An arginine on one strand of the target, a DUF4440 domain-containing protein from Sphingobium, is the landmark of this site, with a glutamate nearby in the sequence. The binder is a nanobody of 117 residues, numbered sequentially rather than by an antibody scheme. Every structure and outcome here is computed, and none is measured.

Target sequence: MMQDLETMLEQRGGERRAALIAQDRHALEDLLADDLIHVHASGAVQNKGEFLTYALEVMRFVDIAQHEAAVRPAGDNGAIVSGAVTTSLMRRATGEQLTSRTFATQVWRRESGGLWRQVAYHATRLP

Starting binder: QVQLVESGGGLVQSGDSLRLSCTASGRDVDWGIMGWYRQAPGKRRELVADITIDGSTKYADSVKGRFTISRDNTKDTVYLQMNSLKPEDTAVYYCNAFDDRRLRDYWGKGTQVTVSS

This is the structural model for those sequences.
């Protein structure tokens, strides 16, 4: 049986994107670390609870495309995932649709029980 | 305590002009997009126009060429210049602003615009 870090984090990243689109709070709570810091392309900084409110109550994620992600280990229990992301969103209050193009750096951590959770997400707007 | 206050509504004749304004107040805000929505009796609320902090605009097809949105970022105020008004423009006009710092929407209470023939 062959399994590598890249395949694992591609799968976890895919699960995160699917959970956002499906609005699956339980899956997101399992994918995100309790000490998550999420930095939006606007510079806004959110903790886990604030990000869940944003993702489930303020915006609707319509589609998320991860372009050619690079995966690099950061010690035995850490990994960095980086690459361009295109996100289609809708503001729930207005129905306005938005497209965001960013370069994102993600930090994932293997926690007790062997489960990888996202501890940081940091997006910079692409020109 | 964020507050959006609209002004400039009223009763006018077909063909007249009105200028709406909306001032957004609050501490530590970043008004990335501000806009105007309207709701006529028995209809859903619809976009009229919006404008980003960088000046990019979007208009409903029904108002293009007649309405102009602008904003004064030093006053956190958005304006809607409404020219060549028609009876079908009759609605309550609502200000909306999205705060990029808190990542949420705010709405004004609305101002009535009535256009008679």
């Amino acid at each position: 049986m062959m399994q590598d870090l890249e395949t694992m984090l591609e799968q976890r990243g895919g699960e995160r994107r699917a959970a956002l689109i499906a609005q699956d709070r339980h899956a997101l709570e399992d994918l995100l670390a309790d000490d998550l810091i999420h930095v939006h392309a606007s510079g806004a900084v959110q903790n886990k609870g604030e990000f869940l409110t944003y993702a489930l109550e303020v915006m609707r994620f319509v589609d998320i495309a991860q372009h050619e992600a690079a995966v690099r280990p950061a010690g035995d229990n850490g990994a960095i995932v980086s690459g361009a992301v295109t996100t289609s969103l809708m503001r729930r209050a207005t129905g306005e649709q938005l497209t965001s193009r960013t370069f994102a750096t993600q930090v994932w951590r293997r926690e007790s029980g062997g489960l990888w959770r996202q501890v940081a997400y940091h997006a910079t707007r692409l020109p | 305590q964020v507050q959006l206050v609209e002004s400039g509504g009223g009763l006018v004749q077909s063909g007249d002009s009105l200028r709406l304004s909306c001032t957004a107040s609050g501490r530590d805000v970043d008004w990335g997009i501000m806009g105007w929505y309207r709701q006529a009796p028995g209809k859903r609320r619809e976009l009229v126009a919006d404008i980003t902090i960088d000046g990019s605009t979007k208009y409903a097809d029904s108002v293009k060429g007649r309405f102009t949105i602008s904003r004064d970022n030093t006053k956190d105020t958005v304006y809607l210049q409404m020219n060549s008004l028609k009876p079908e423009d009759t609605a309550v006009y609502y200000c909306n602003a999205f705060d990029d710092r808190r990542l949420r929407d705010y709405w004004g209470k609305g101002t009535q615009v009535t256009v008679s023939s």

That arginine is Arg91. At the start it meets three of the binder's CDR3 residues: Asn96, Phe98 and Asp105. Further along the target, Ala93 and Thr94 sit in a loop against the binder's framework. Each mutant is compared with the reference, the best design so far.

## Mutant 1

Does N96Y+D105Y make the nanobody a weaker binder? Prediction: yes, far weaker.

In the reference, Asn96 hydrogen-bonds to the target's Arg91, while Asp105 forms a salt bridge with it and rests against Ala93. The mutant has no reliable pose. Bulky, neutral tyrosines probably serve the arginine poorly, though the two edits cannot be separated.

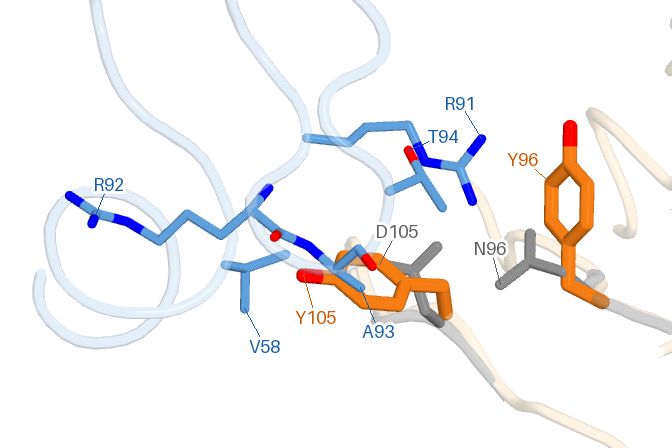
N96Y+D105Y, laid onto the reference pose near the target's Arg91 and Ala93, with old side chains gray, new ones orange and target residues blue. Each close-up shows one of several predicted models, with close polar atoms joined by dashes; only those that persist from model to model count as bonds in the text.

## Mutant 2

What is the binding outcome of I33V+R102I? Prediction: a large reduction.

Ile33, in CDR1, only grazes the target's Arg91 and Glu96, and Arg102, in CDR3, has no lasting contact. Yet the mutant cannot be placed with confidence. Such slight contacts do not explain the loss.

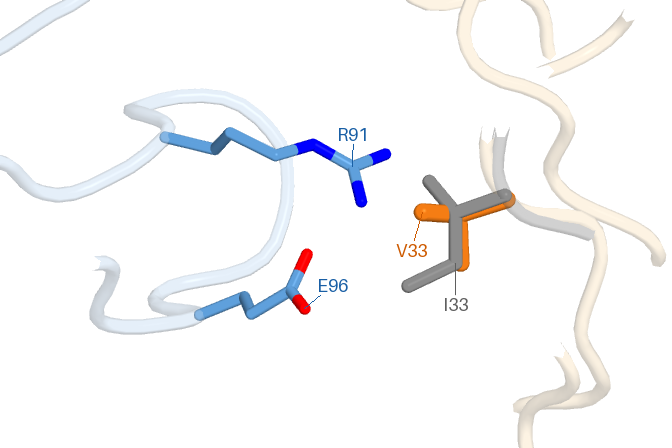
I33V beside the target's Arg91 and Glu96.

## Mutant 3

What would you expect L103M to do to binding, if anything? Prediction: probably strengthen it.

Leu103, in CDR3, lies against the target's strand residues His40, Ala44 and Gln46 and its helical Tyr54. Methionine keeps all but Gln46, so the gain is not a matter of more partners. Its flexible, unbranched chain may simply fit better. This mutant becomes the reference.

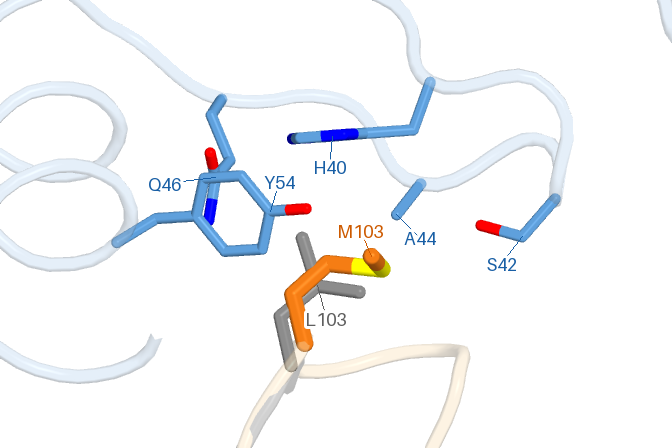
L103M among the target's His40, Ala44, Gln46 and Tyr54.

## Mutant 4

Does D100E weaken or strengthen the association? Prediction: it does neither.

Asp100, in CDR3, sits against the target's loop residue Ser42 and makes a backbone hydrogen bond to it. The longer glutamate loses that bond and only brushes Ser42 and Ala44, at no apparent cost. The reference keeps aspartate.

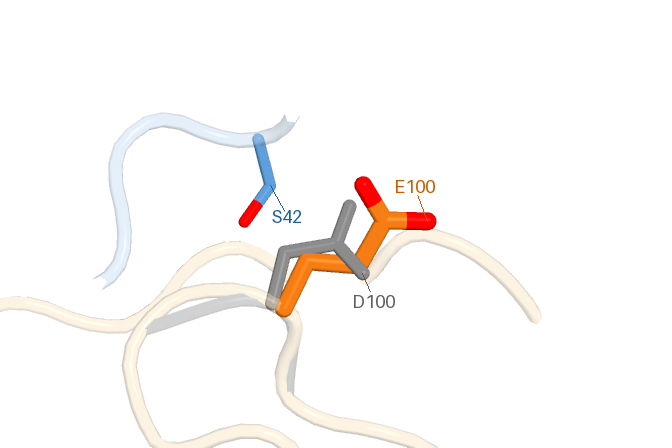
D100E beside the target's Ser42.

## Mutant 5

Does A97G+R102I make for a weaker binder? Prediction: yes, weaker.

Position 97 in CDR3 has no steady contact before or after, and position 102 just skims the target's Gln46 either way. The contacts offer no explanation. R102I also appears in mutant 2, which makes it a suspect, but it is never tested alone.

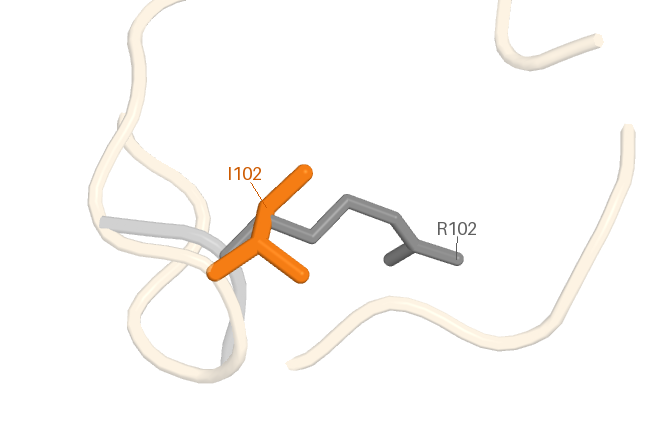
R102I, with no target residue close enough to be drawn.

## Mutant 6

What happens to binding with I33Y+D100T? Prediction: a large reduction.

Tyr33 trades isoleucine's faint contacts with the target's Arg91 and Glu96 for packing against its Leu98. Thr100 keeps the backbone hydrogen bond to Ser42 but stops packing there. The ring may be too bulky, or the lost negative charge may matter; this pair cannot tell us which.

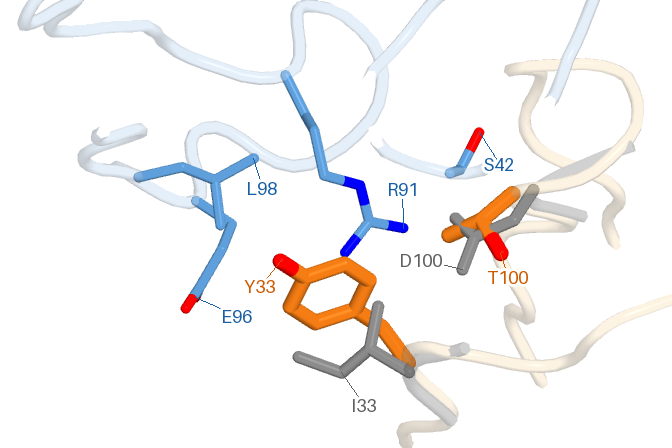
I33Y+D100T with the target's Ser42, Arg91, Glu96 and Leu98.

## Mutant 7

How would you expect M103V to affect binding, if at all? Prediction: probably weaken it greatly.

Met103 nestles against the target's His40, Ala44 and Tyr54. With valine, no dependable pose emerges. A short side chain that branches next to the backbone likely cannot reach across this patch as leucine and methionine do.

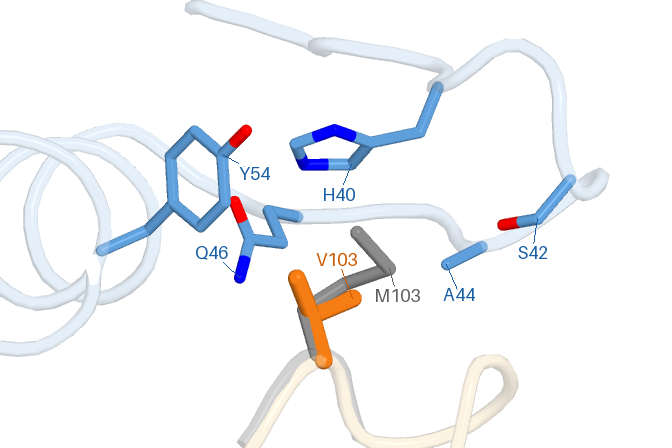
M103V near the target's His40, Ala44 and Tyr54.

## Mutant 8

Does M103Y weaken or strengthen the association? Prediction: it weakens it sharply.

Tyrosine replaces the same methionine contacts, and again the binder has no trustworthy placement. Reach alone is evidently not enough. Taken together, the variants suggest that this patch suits a medium-sized, pliable hydrophobic chain better than a short branch or a rigid ring.

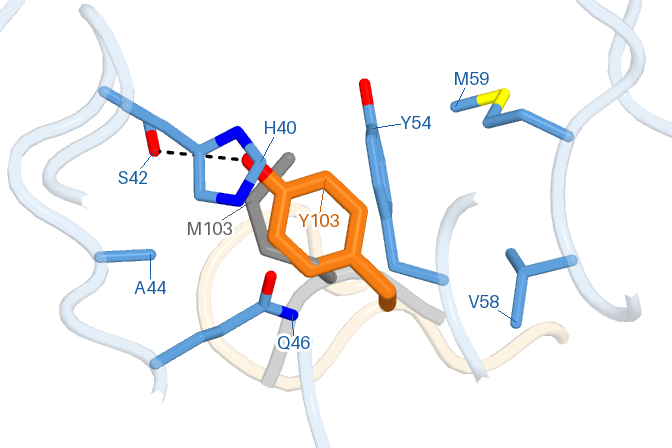
M103Y near the target's His40, Ala44, Tyr54 and Met59.

## Mutant 9

Is the nanobody a weaker binder with K58R+F98Y? Prediction: yes, much weaker.

In this reference, Lys58 of CDR2 only grazes the target's Glu96 and Gln97, while Phe98 presses against Met59 and Arg91. The mutant yields no convincing pose. Tyrosine's hydroxyl may be hard to accommodate there, but the edit at 58 could also be responsible.

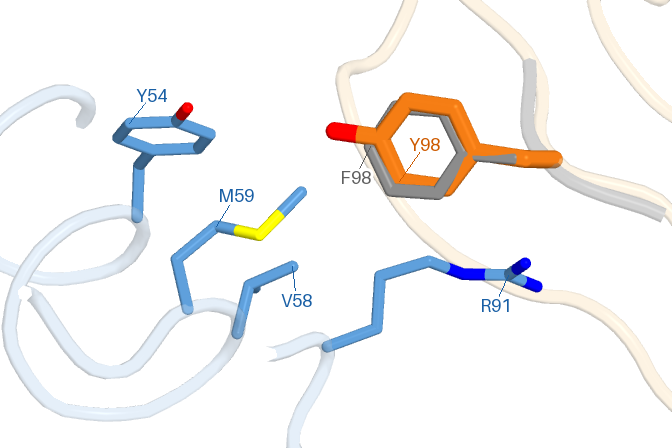
F98Y near the target's Val58, Met59 and Arg91.

## Mutant 10

What is the binding outcome of D100E+R101G? Prediction: an improvement.

This time Glu100 retains both the backbone hydrogen bond and the packing with the target's Ser42. Position 101, also in CDR3, lightly touches Ala44 before and after. Since D100E alone changes little on the same reference, the gain points to R101G, by itself or with the glutamate. Glycine may give the loop freedom to settle. Both edits enter the reference.

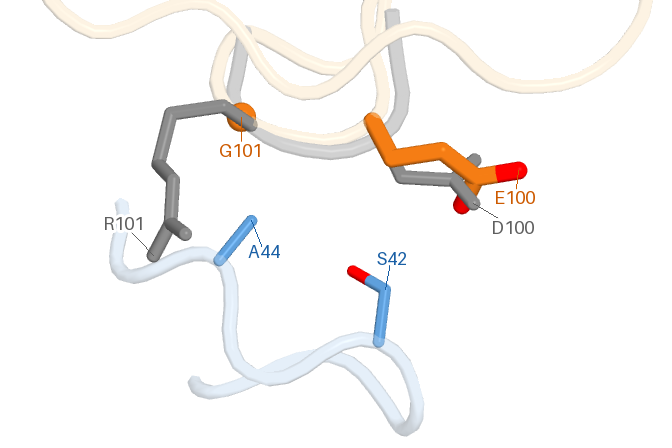
D100E+R101G beside the target's Ser42 and Ala44.

## Mutant 11

What would you expect from I33K+T52S? Prediction: probably stronger binding.

Ile33 now packs against the target's Glu96. Lysine preserves that packing and adds a salt bridge, as its hydrocarbon stem and charged tip allow. Position 52, in CDR2, makes no steady contact as threonine or serine. The new charge pair is the likelier cause, though it is not isolated. Both edits are carried forward.

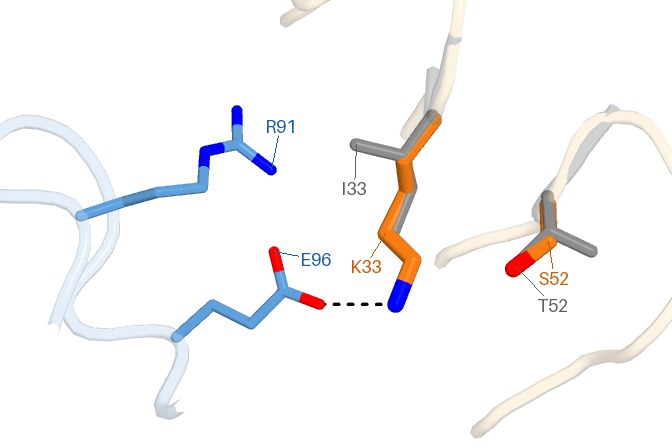
I33K+T52S with the target's Arg91 and Glu96.

## Mutant 12

Does D105L weaken or strengthen the association? Prediction: it weakens it severely.

Asp105 pairs with the target's Arg91 and leans on Ala93. Leucine is similar in shape but has no charge, and the mutant cannot be reliably positioned. This single edit suggests that the salt bridge anchors the interface, which also fits mutant 1.

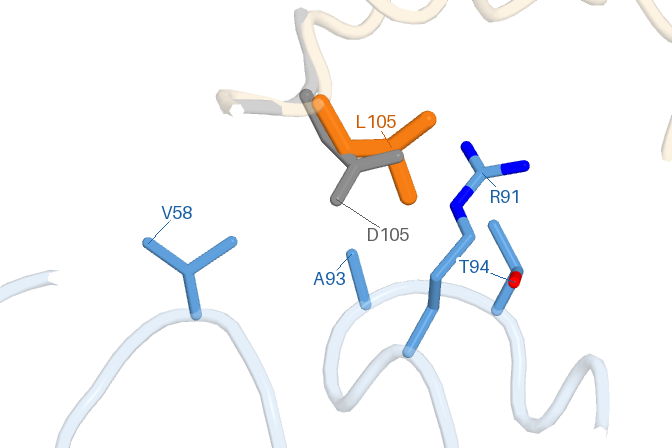
D105L, laid onto the reference pose near the target's Arg91 and Ala93.

## Mutant 13

Does W31F+R102K make this a weaker binder? Prediction: no, binding is about the same.

Neither aromatic residue at position 31 in CDR1 holds a contact, and Lys102 skims the target's Gln46 just as arginine does. Conservative edits at the margin seem to be tolerated. The reference stays as it is.

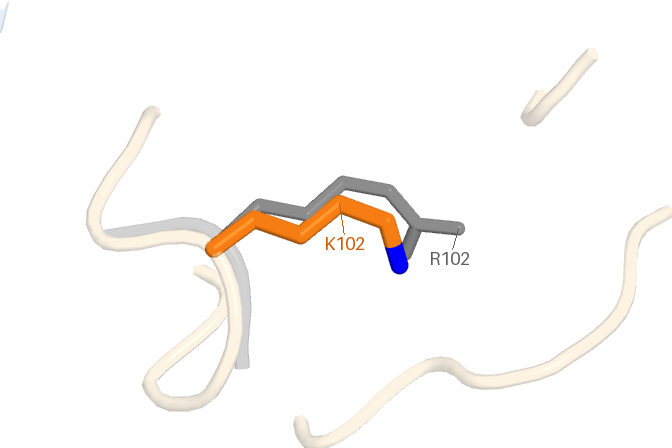
R102K, with no target residue near enough to show.

## Mutant 14

What is the outcome for binding of K33R+F98W? Prediction: a reduction.

Arg33 keeps the salt bridge to the target's Glu96 but loses lysine's packing. Trp98 still meets Met59 and Arg91 and also reaches the helical Val58, as does the binder's Arg104. Extra contacts do not guarantee a better fit: the larger ring may shift CDR3, or arginine may sit less snugly.

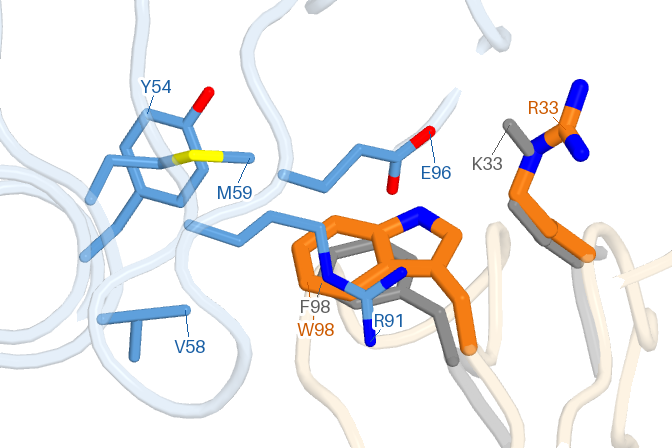
K33R+F98W with the target's Val58, Met59, Arg91 and Glu96.

## Mutant 15

What, if anything, would you expect F98M to do to binding? Prediction: probably weaken it greatly.

Where Phe98 packs against the target's Met59 and Arg91, methionine makes only glancing contact. A flat ring can lie along an arginine and offer a broad face to a methionine, which a slender chain presumably cannot match. The tyrosine and tryptophan mutants, though each has a second edit, hint that ring size and polarity matter too.

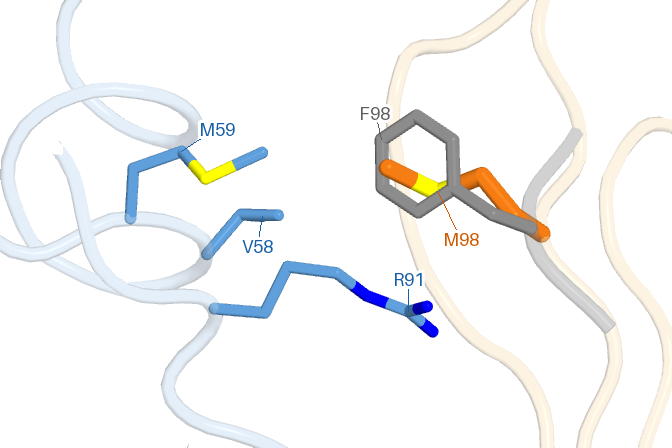
F98M near the target's Val58, Met59 and Arg91.

## What the target wants

The best design is mutant 11, which carries I33K+T52S+D100E+R101G+L103M. It is predicted to bind far better than the start, with a confidently modelled interface.

Final binder: QVQLVESGGGLVQSGDSLRLSCTASGRDVDWGKMGWYRQAPGKRRELVADISIDGSTKYADSVKGRFTISRDNTKDTVYLQMNSLKPEDTAVYYCNAFDEGRMRDYWGKGTQVTVSS

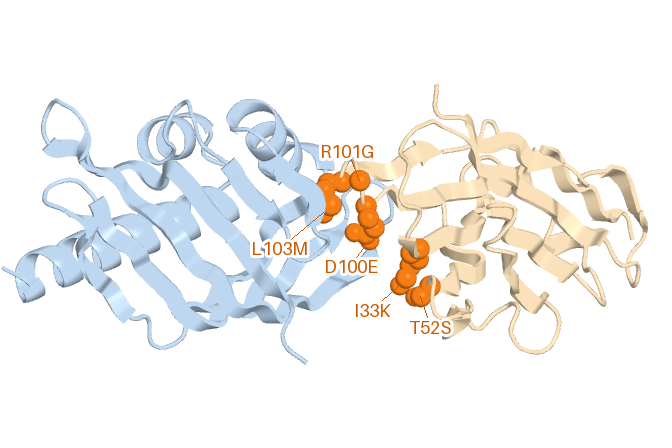
The whole final complex, with the target pale blue, the binder pale orange and side chains that differ from the start as orange spheres.

The predictions favor a binder built around the target's Arg91, with Asp105 supplying a negative charge, Asn96 a hydrogen bond and Phe98 a plain aromatic ring that also covers Met59. They favor flexible Met103 against the target's His40, Ala44 and Tyr54, and Lys33 against its Glu96, although that lysine arrives together with Ser52. Gly101 alongside Glu100 also helps in the models. The framework residues Tyr37 and Trp107, never edited, pack against the target's loop at Thr94, with Trp107 also meeting Ala93.

The predictions argue most clearly against leucine in place of the acid at 105, valine or tyrosine at 103, and methionine at 98. With less certainty, because the edits come in pairs, they discourage larger rings at 98, valine, tyrosine or arginine at 33, and isoleucine at 102.